Biochemist: Which surface does this nanobody cover on its target, a MOSC domain-containing protein from Alphaproteobacteria? Numbering runs sequentially along each chain, without an antibody scheme.

Target: MWTNPREEADERSPEARGPMMGQVAELWRYPVSSMAGEQLTVARVEAGGIAGDRIWGVLDEATGRIASPGREKHFIGVPRAHARIADGGVAVSVDGRSWAGPEDASMREALSTIFGFKPMLTPFDPVGSGGFRPRYEHAPIHLLTTAALRSLSRELPDSVIDTRRFRPNILVDWQDEDDAMPEKDWIGREIRIGDVVLRGTRPCGRCGFITIEQDRLPVDVEILRRVVQRHGRDFGIYCDVVIPGHVTTGATVVVA

Starting nanobody: EVQLQASGGGFVQPGGSLRLSCAASGATLDDYDHGWFRQAPGKEREFVSAISLDIDTTHYYADSVKGRFTISRDNSKNTVYLQMNSLRAEDTATYYCAWDRADTESSGWQYWGQGTQVTVSS

Modelled complex:
Amino acid sequence: MWTNPREEADERSPEARGPMMGQVAELWRYPVSSMAGEQLTVARVEAGGIAGDRIWGVLDEATGRIASPGREKHFIGVPRAHARIADGGVAVSVDGRSWAGPEDASMREALSTIFGFKPMLTPFDPVGSGGFRPRYEHAPIHLLTTAALRSLSRELPDSVIDTRRFRPNILVDWQDEDDAMPEKDWIGREIRIGDVVLRGTRPCGRCGFITIEQDRLPVDVEILRRVVQRHGRDFGIYCDVVIPGHVTTGATVVVA
Amino acid sequence: EVQLQASGGGFVQPGGSLRLSCAASGATLDDYDHGWFRQAPGKEREFVSAISLDIDTTHYYADSVKGRFTISRDNSKNTVYLQMNSLRAEDTATYYCAWDRADTESSGWQYWGQGTQVTVSS
Repeated sequence: MWTNPREEADERSPEARGPMMGQVAELWRYPVSSMAGEQLTVARVEAGGIAGDRIWGVLDEATGRIASPGREKHFIGVPRAHARIADGGVAVSVDGRSWAGPEDASMREALSTIFGFKPMLTPFDPVGSGGFRPRYEHAPIHLLTTAALRSLSRELPDSVIDTRRFRPNILVDWQDEDDAMPEKDWIGREIRIGDVVLRGTRPCGRCGFITIEQDRLPVDVEILRRVVQRHGRDFGIYCDVVIPGHVTTGATVVVA
Repeated sequence: EVQLQASGGGFVQPGGSLRLSCAASGATLDDYDHGWFRQAPGKEREFVSAISLDIDTTHYYADSVKGRFTISRDNSKNTVYLQMNSLRAEDTATYYCAWDRADTESSGWQYWGQGTQVTVSS
């Protein structure tokens, strides 16, 4: 039998805890699912998550299969491509320097060379439309702390532990060095960041994506092995959006 | 709806063996990751073993069971197994299986079986 953090908190006196505080260290958006994303200084948080986050998908044109780079060798090249929001739309790049729209013929050819298959980049259809959607339920916000990253780095001193492996929207700077993953205790609680209010909902499970090569991140299977061994595959949390607004890097984070 | 049934627990002497089974209905093995966890009275649940359907279908073991326990699966019976050899008193616990649908950005363990008790005592 497993218990969630709210049930464990009932066995521990929650009145002994004061307000917990940290700061937004990094903000991220990933306009094309499975591709590298972009770091932001200000993010618009809507009911469905960060505006512009995971709004397009990558398909193999020949099979119609959606990219799954942590699960299938066929797709391991996809995270080497980059996506950003520019001029009100999605732009993509193979090298992070030359950018084009996702339907540009020369860019599709360049992506095909890196991926080893001919890609089709397609916007996701609306929720409930019965159309093209991600294979999994997209949580609005993925949140991770610097405490979790530091704890993992201490256990794996030869590994490159980097935010990009875990693809969070919000990385919270959290100074409690005694807790290996303090955000697990935020499940069921409100998380206030300026005028934005989030609610922790469930842990984020990890797959092989965190081990694959990205720019300056070597292949490293020991990272997933340790996350599985220490946390049962959980690393970071998902959140719902209670009150939308804007989040700025450096903003105070208060866990109620 | 995916439902998991864990079975195969029992009493065994130290050094003995047991095989736990986790049978599923409402899903097939091929699209899921599989895990085993255990919880002794008064202790937190801990990881025991997992199969990830990543590129290489990696098998994971907690350090305390590596070399003694083996996770495996049988598609024809829609069942995941945990073979436990060289059992020790410290292995006494309720054992739980868990399945999670594999995807690119993973979710937490979504489906849990009811526990099966393993008791190792002389």

Structural biologist: It covers an arginine-rich patch of loops, strand and helix. Binder D33 pairs with target R71 and R233, framework F47 and Y60 rest against the helix bearing target V228, and CDR3 reaches target Y136 and Y238. All structures and outcomes here are computed, not measured.

Biochemist: Could you tell me whether S107G, in CDR3, improves affinity?

Structural biologist: No, predicted affinity is steady. Binder S107 only grazes target R202, G205 and R233, and glycine is similarly peripheral, so the hydroxyl seems dispensable. The starting design remains the current lead.

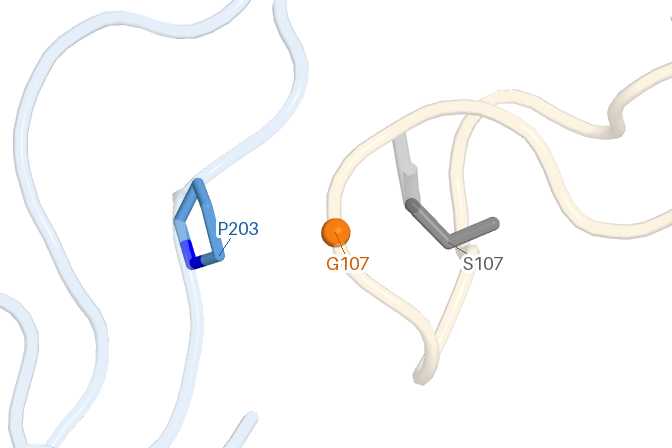
S107G near target P203, with the old binder laid onto the new pose; close-ups show old side chains gray, new ones orange and target residues blue. Only one of the repeated predictions is pictured each time, with dashes for its possible hydrogen bonds; the text counts only contacts that most of the models share.

Biochemist: Does S106T, next door, improve binding?

Structural biologist: No, it's predicted to be roughly neutral, so serine stays. Threonine leans on target Y238 instead of G205, but both residues make a backbone hydrogen bond with Y238, which may explain the tolerance.

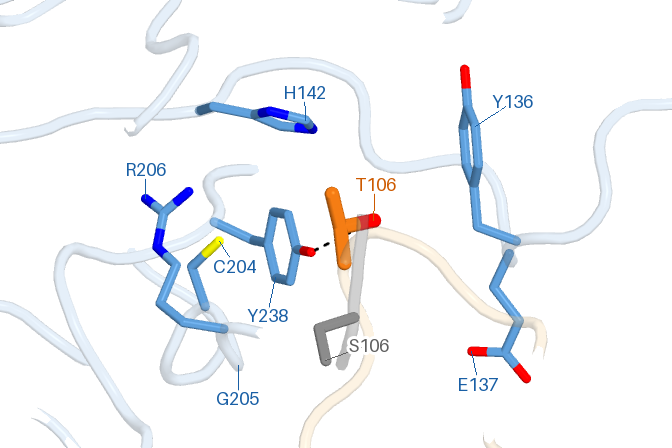
S106T among target residues including G205 and Y238.

Biochemist: Does S52I/T58N, in CDR2, gain or lose affinity against the current lead?

Structural biologist: It gains a great deal of predicted affinity and becomes the current lead. Binder S52 merely brushes target R71, whereas isoleucine packs against target R233, plausibly using the arginine's hydrocarbon stretch as a nonpolar surface. Binder position 58 goes from skimming target R225 to having no consistent partner. The contacts point toward isoleucine, but this step cannot separate the substitutions.

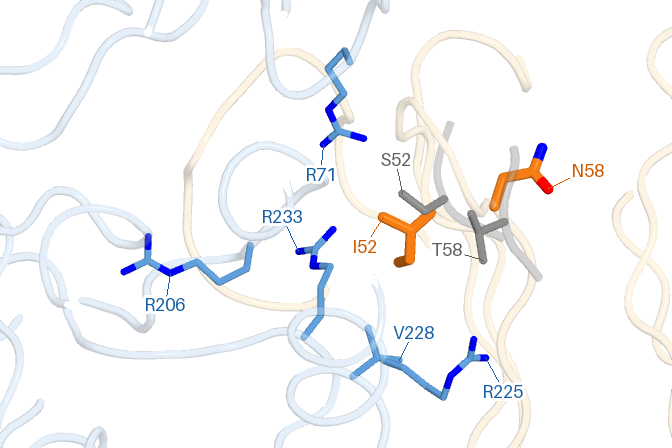
S52I/T58N with target R71, R225, V228 and R233.

Biochemist: Can you say whether A102S, in CDR3, improves on that new lead?

Structural biologist: No, modelled affinity holds level, and alanine stays. Either residue makes a backbone hydrogen bond with target R71, so the added hydroxyl appears to offer little.

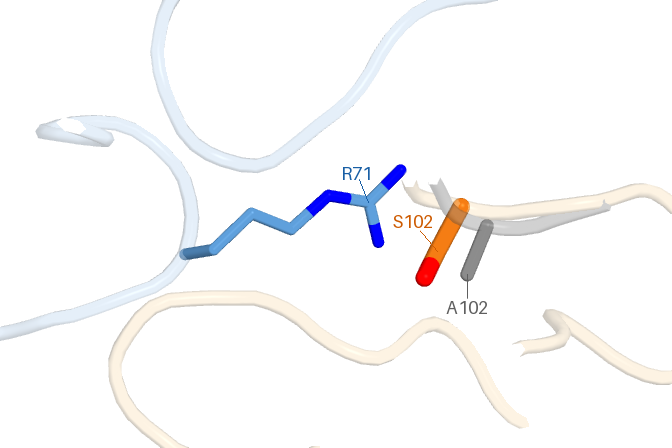
A102S beside target R71.

Biochemist: Does E105L, also in CDR3, improve binding?

Structural biologist: No, it's computed as about neutral and isn't kept. In the current lead, binder E105 lies against target Y136, H138 and Y238 and hydrogen-bonds to Y238. Leucine retains only Y136, and the pose shifts, suggesting that glutamate's other contacts are expendable.

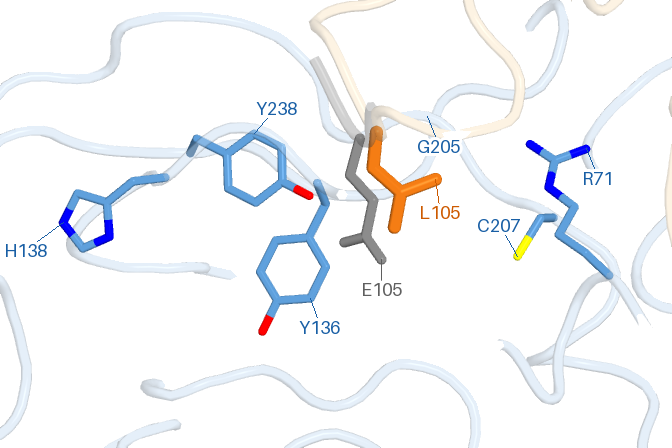
E105L with target Y136, H138 and Y238.

Biochemist: Does E105V gain or lose affinity?

Structural biologist: Neither; predicted affinity is conserved, and glutamate stays. Valine likewise keeps only target Y136, while binder F47 picks up target G232. The tyrosine apparently accepts either a charged or a nonpolar neighbor.

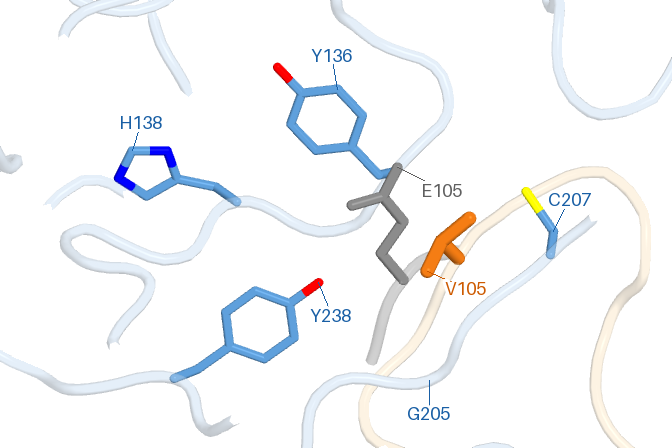
E105V with target Y136, H138 and Y238.

Biochemist: I'd like to know whether D33N/G108M, in CDR1 and CDR3, improves affinity.

Structural biologist: No, predicted affinity drops sharply, and the pair is discarded. Asparagine removes the charge behind binder D33's salt bridges to target R71 and R233. Methionine adds bulk where binder G108 sits lightly against target P203, R233 and D234. Either could be responsible, and the variant cannot be placed reliably enough to read new contacts.

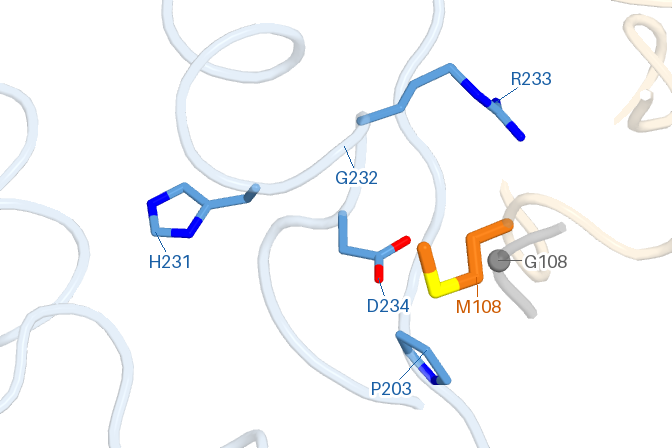
G108M near target P203, R233 and D234.

Biochemist: Does A102S/S106G improve binding?

Structural biologist: No, it's expected to be roughly neutral, so the lead stands. Binder position 102 gives up its backbone hydrogen bond with target R71 for glancing contacts. Glycine at 106 makes a backbone hydrogen bond with target Y238, which this lead's serine only brushes, and binder F47 meets target G232. These changes may offset one another.

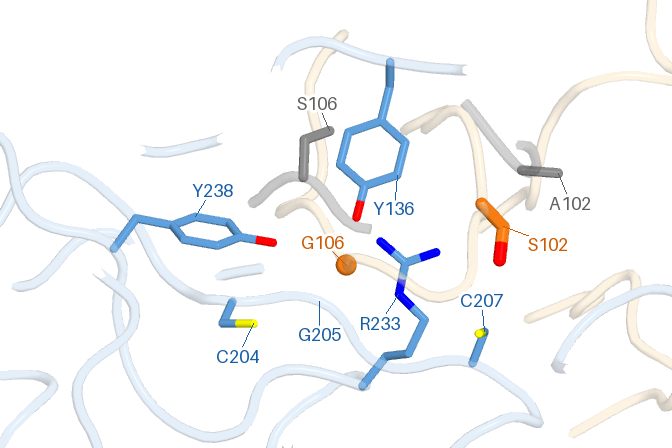
A102S/S106G near target G205, C207, R233 and Y238, with the old binder laid onto the new pose.

Biochemist: Does S107G gain or lose affinity when made on the current lead?

Structural biologist: Neither; computed affinity is about the same, and serine stays. Binder S107 here rests on target R202, and glycine loosens that contact. In possible compensation, binder G108 forms a main-chain hydrogen bond with target P203, and binder F47 reaches target G232.

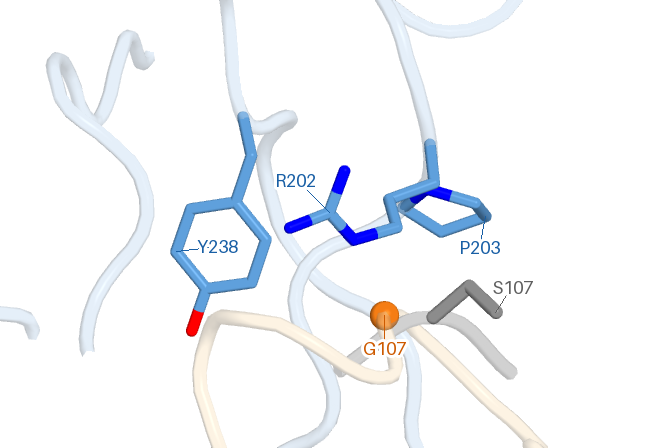
S107G with target R202, P203 and Y238.

Biochemist: Could you tell me whether I52W/T57R, in CDR2, improves affinity?

Structural biologist: No, predicted affinity drops, so neither is kept. Tryptophan trades isoleucine's packing against target R233 for a backbone hydrogen bond with target R71. Binder T57 grazes target V221, while arginine finds no lasting partner. Binder F47 gains target G232, but binder D100 stops packing against R233, and binder W109 loses its hydrogen bond to G232's backbone. The bulky ring may disturb this cluster, or added positive charge may suit the basic surface poorly.

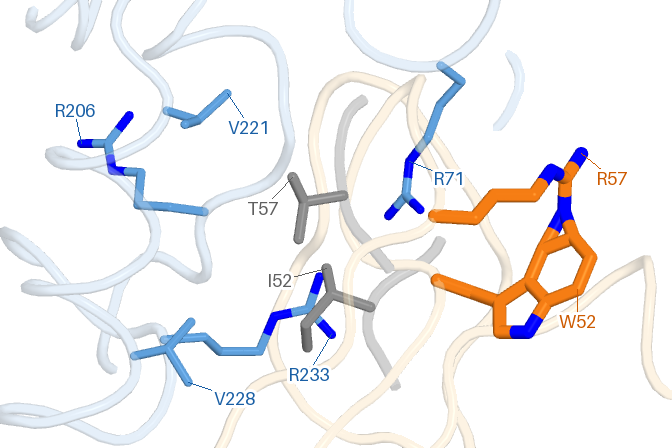
I52W/T57R with target R71, V221, V228 and R233.

Biochemist: Does D54G, in the same loop, improve binding?

Structural biologist: Yes, predicted binding improves, and this becomes the current lead. Binder D54 presses against target L224, an awkward match of carboxylate and hydrocarbon. Glycine only skims target G70 and R71, while binder F47 regains target G232. Removing the mismatch may help, as may glycine's freedom to let the loop settle.

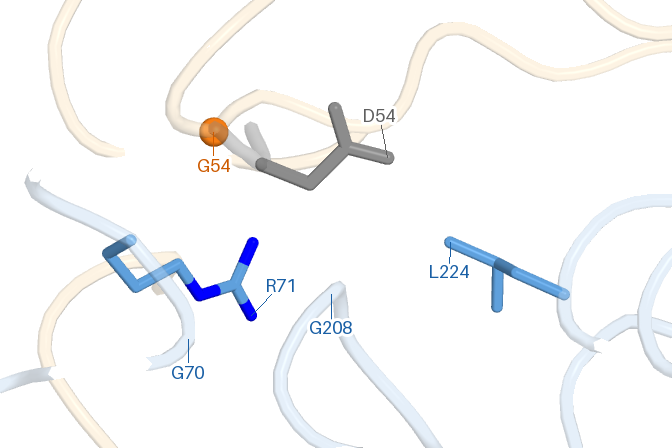
D54G with target G70, R71 and L224.

Biochemist: Does A102M gain or lose affinity against that lead?

Structural biologist: It loses predicted affinity and is set aside. Methionine packs against target R206, C207 and R233, but alanine's backbone hydrogen bond with target R71 disappears. Since A102S/S106G loses that bond with no evident cost, bulk distorting the fit seems a likelier cause than the bond alone.

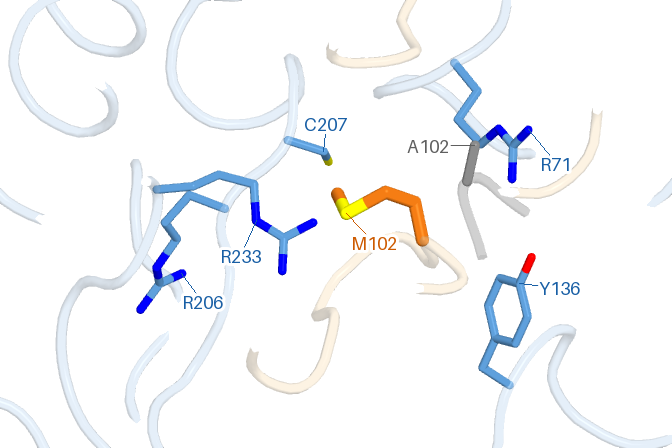
A102M with target R71, R206, C207 and R233.

Biochemist: Can you say whether A102M/S107G improves affinity?

Structural biologist: No, modelled affinity falls, and the lead is unchanged. Methionine again replaces the hydrogen bond with packing, now also against target R71 and G205, while binder position 107 stays marginal. Binder D56 gains a salt bridge to target K73, and binder F47 leaves target G232. Glycine evidently doesn't rescue the larger side chain.

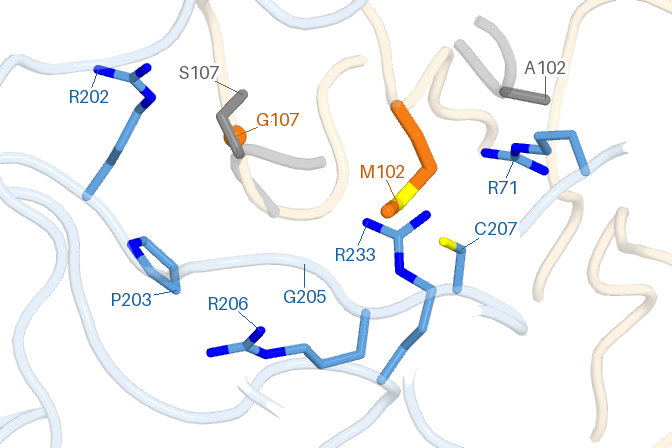
A102M/S107G near target R71, R202, R206 and R233, with the old binder laid onto the new pose.

Biochemist: Does I52S, restoring the original serine, improve binding?

Structural biologist: No, it makes predicted binding far worse, so isoleucine stays. Binder I52 nestles against target V228 and R233, whereas serine holds no stable contact. Backbone hydrogen bonds from binder Y61 to target Q229 and binder A102 to target R71 vanish, and new contacts with target P69, R71 and Y136 don't make up the loss. With binder N58 still present, this step isolates isoleucine's importance, probably as a nonpolar anchor.

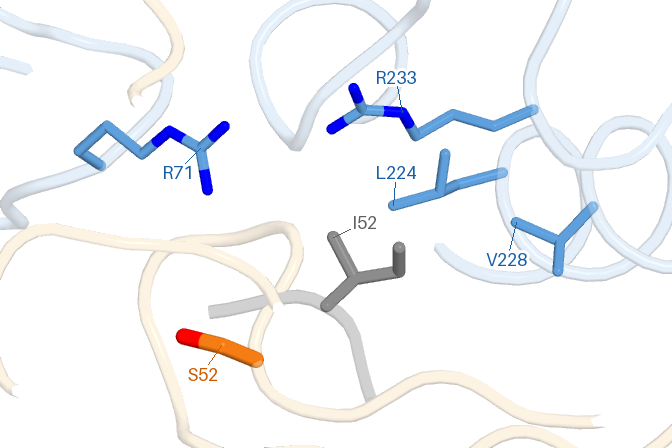
I52S with target R71, L224, V228 and R233.

Biochemist: Which design is best overall?

Structural biologist: The one carrying S52I/D54G/T58N, predicted to bind far better than the start, with a confidently modelled interface.

Final nanobody: EVQLQASGGGFVQPGGSLRLSCAASGATLDDYDHGWFRQAPGKEREFVSAIILGIDTNHYYADSVKGRFTISRDNSKNTVYLQMNSLRAEDTATYYCAWDRADTESSGWQYWGQGTQVTVSS

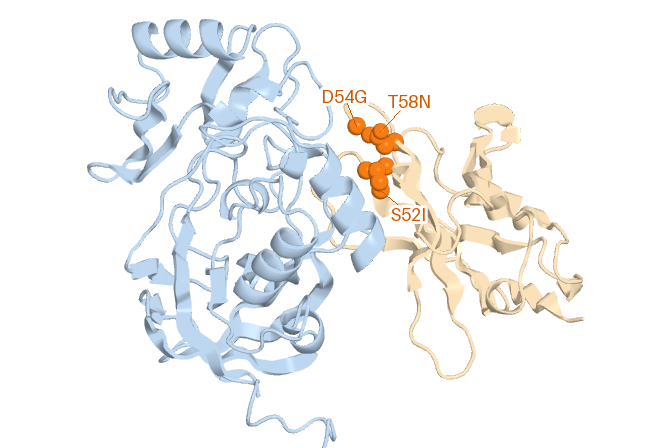
The final complex, target pale blue and binder pale orange, with S52I/D54G/T58N as orange spheres.

Biochemist: What does this target want from a binder?

Structural biologist: The predictions favor surrounding target R71 and R233 with both negative charge and nonpolar packing. Binder D33 and D100 supply the salt bridges, and isoleucine at 52 is the best-supported packing residue. Glycine is preferred to aspartate at 54, and a small alanine or serine suits 102.

The modelled interface also uses binder W109 against target R233, binder I55 against target E72, K73 and I76, and framework aromatics F37, F47 and Y60 around target V228 and G232, though no step varies them. Binder positions 105 to 107 tolerate the substitutions tried without benefiting.

The predictions argue against serine at 52 and methionine at 102, and against the pairs D33N/G108M and I52W/T57R, where the blame cannot be divided.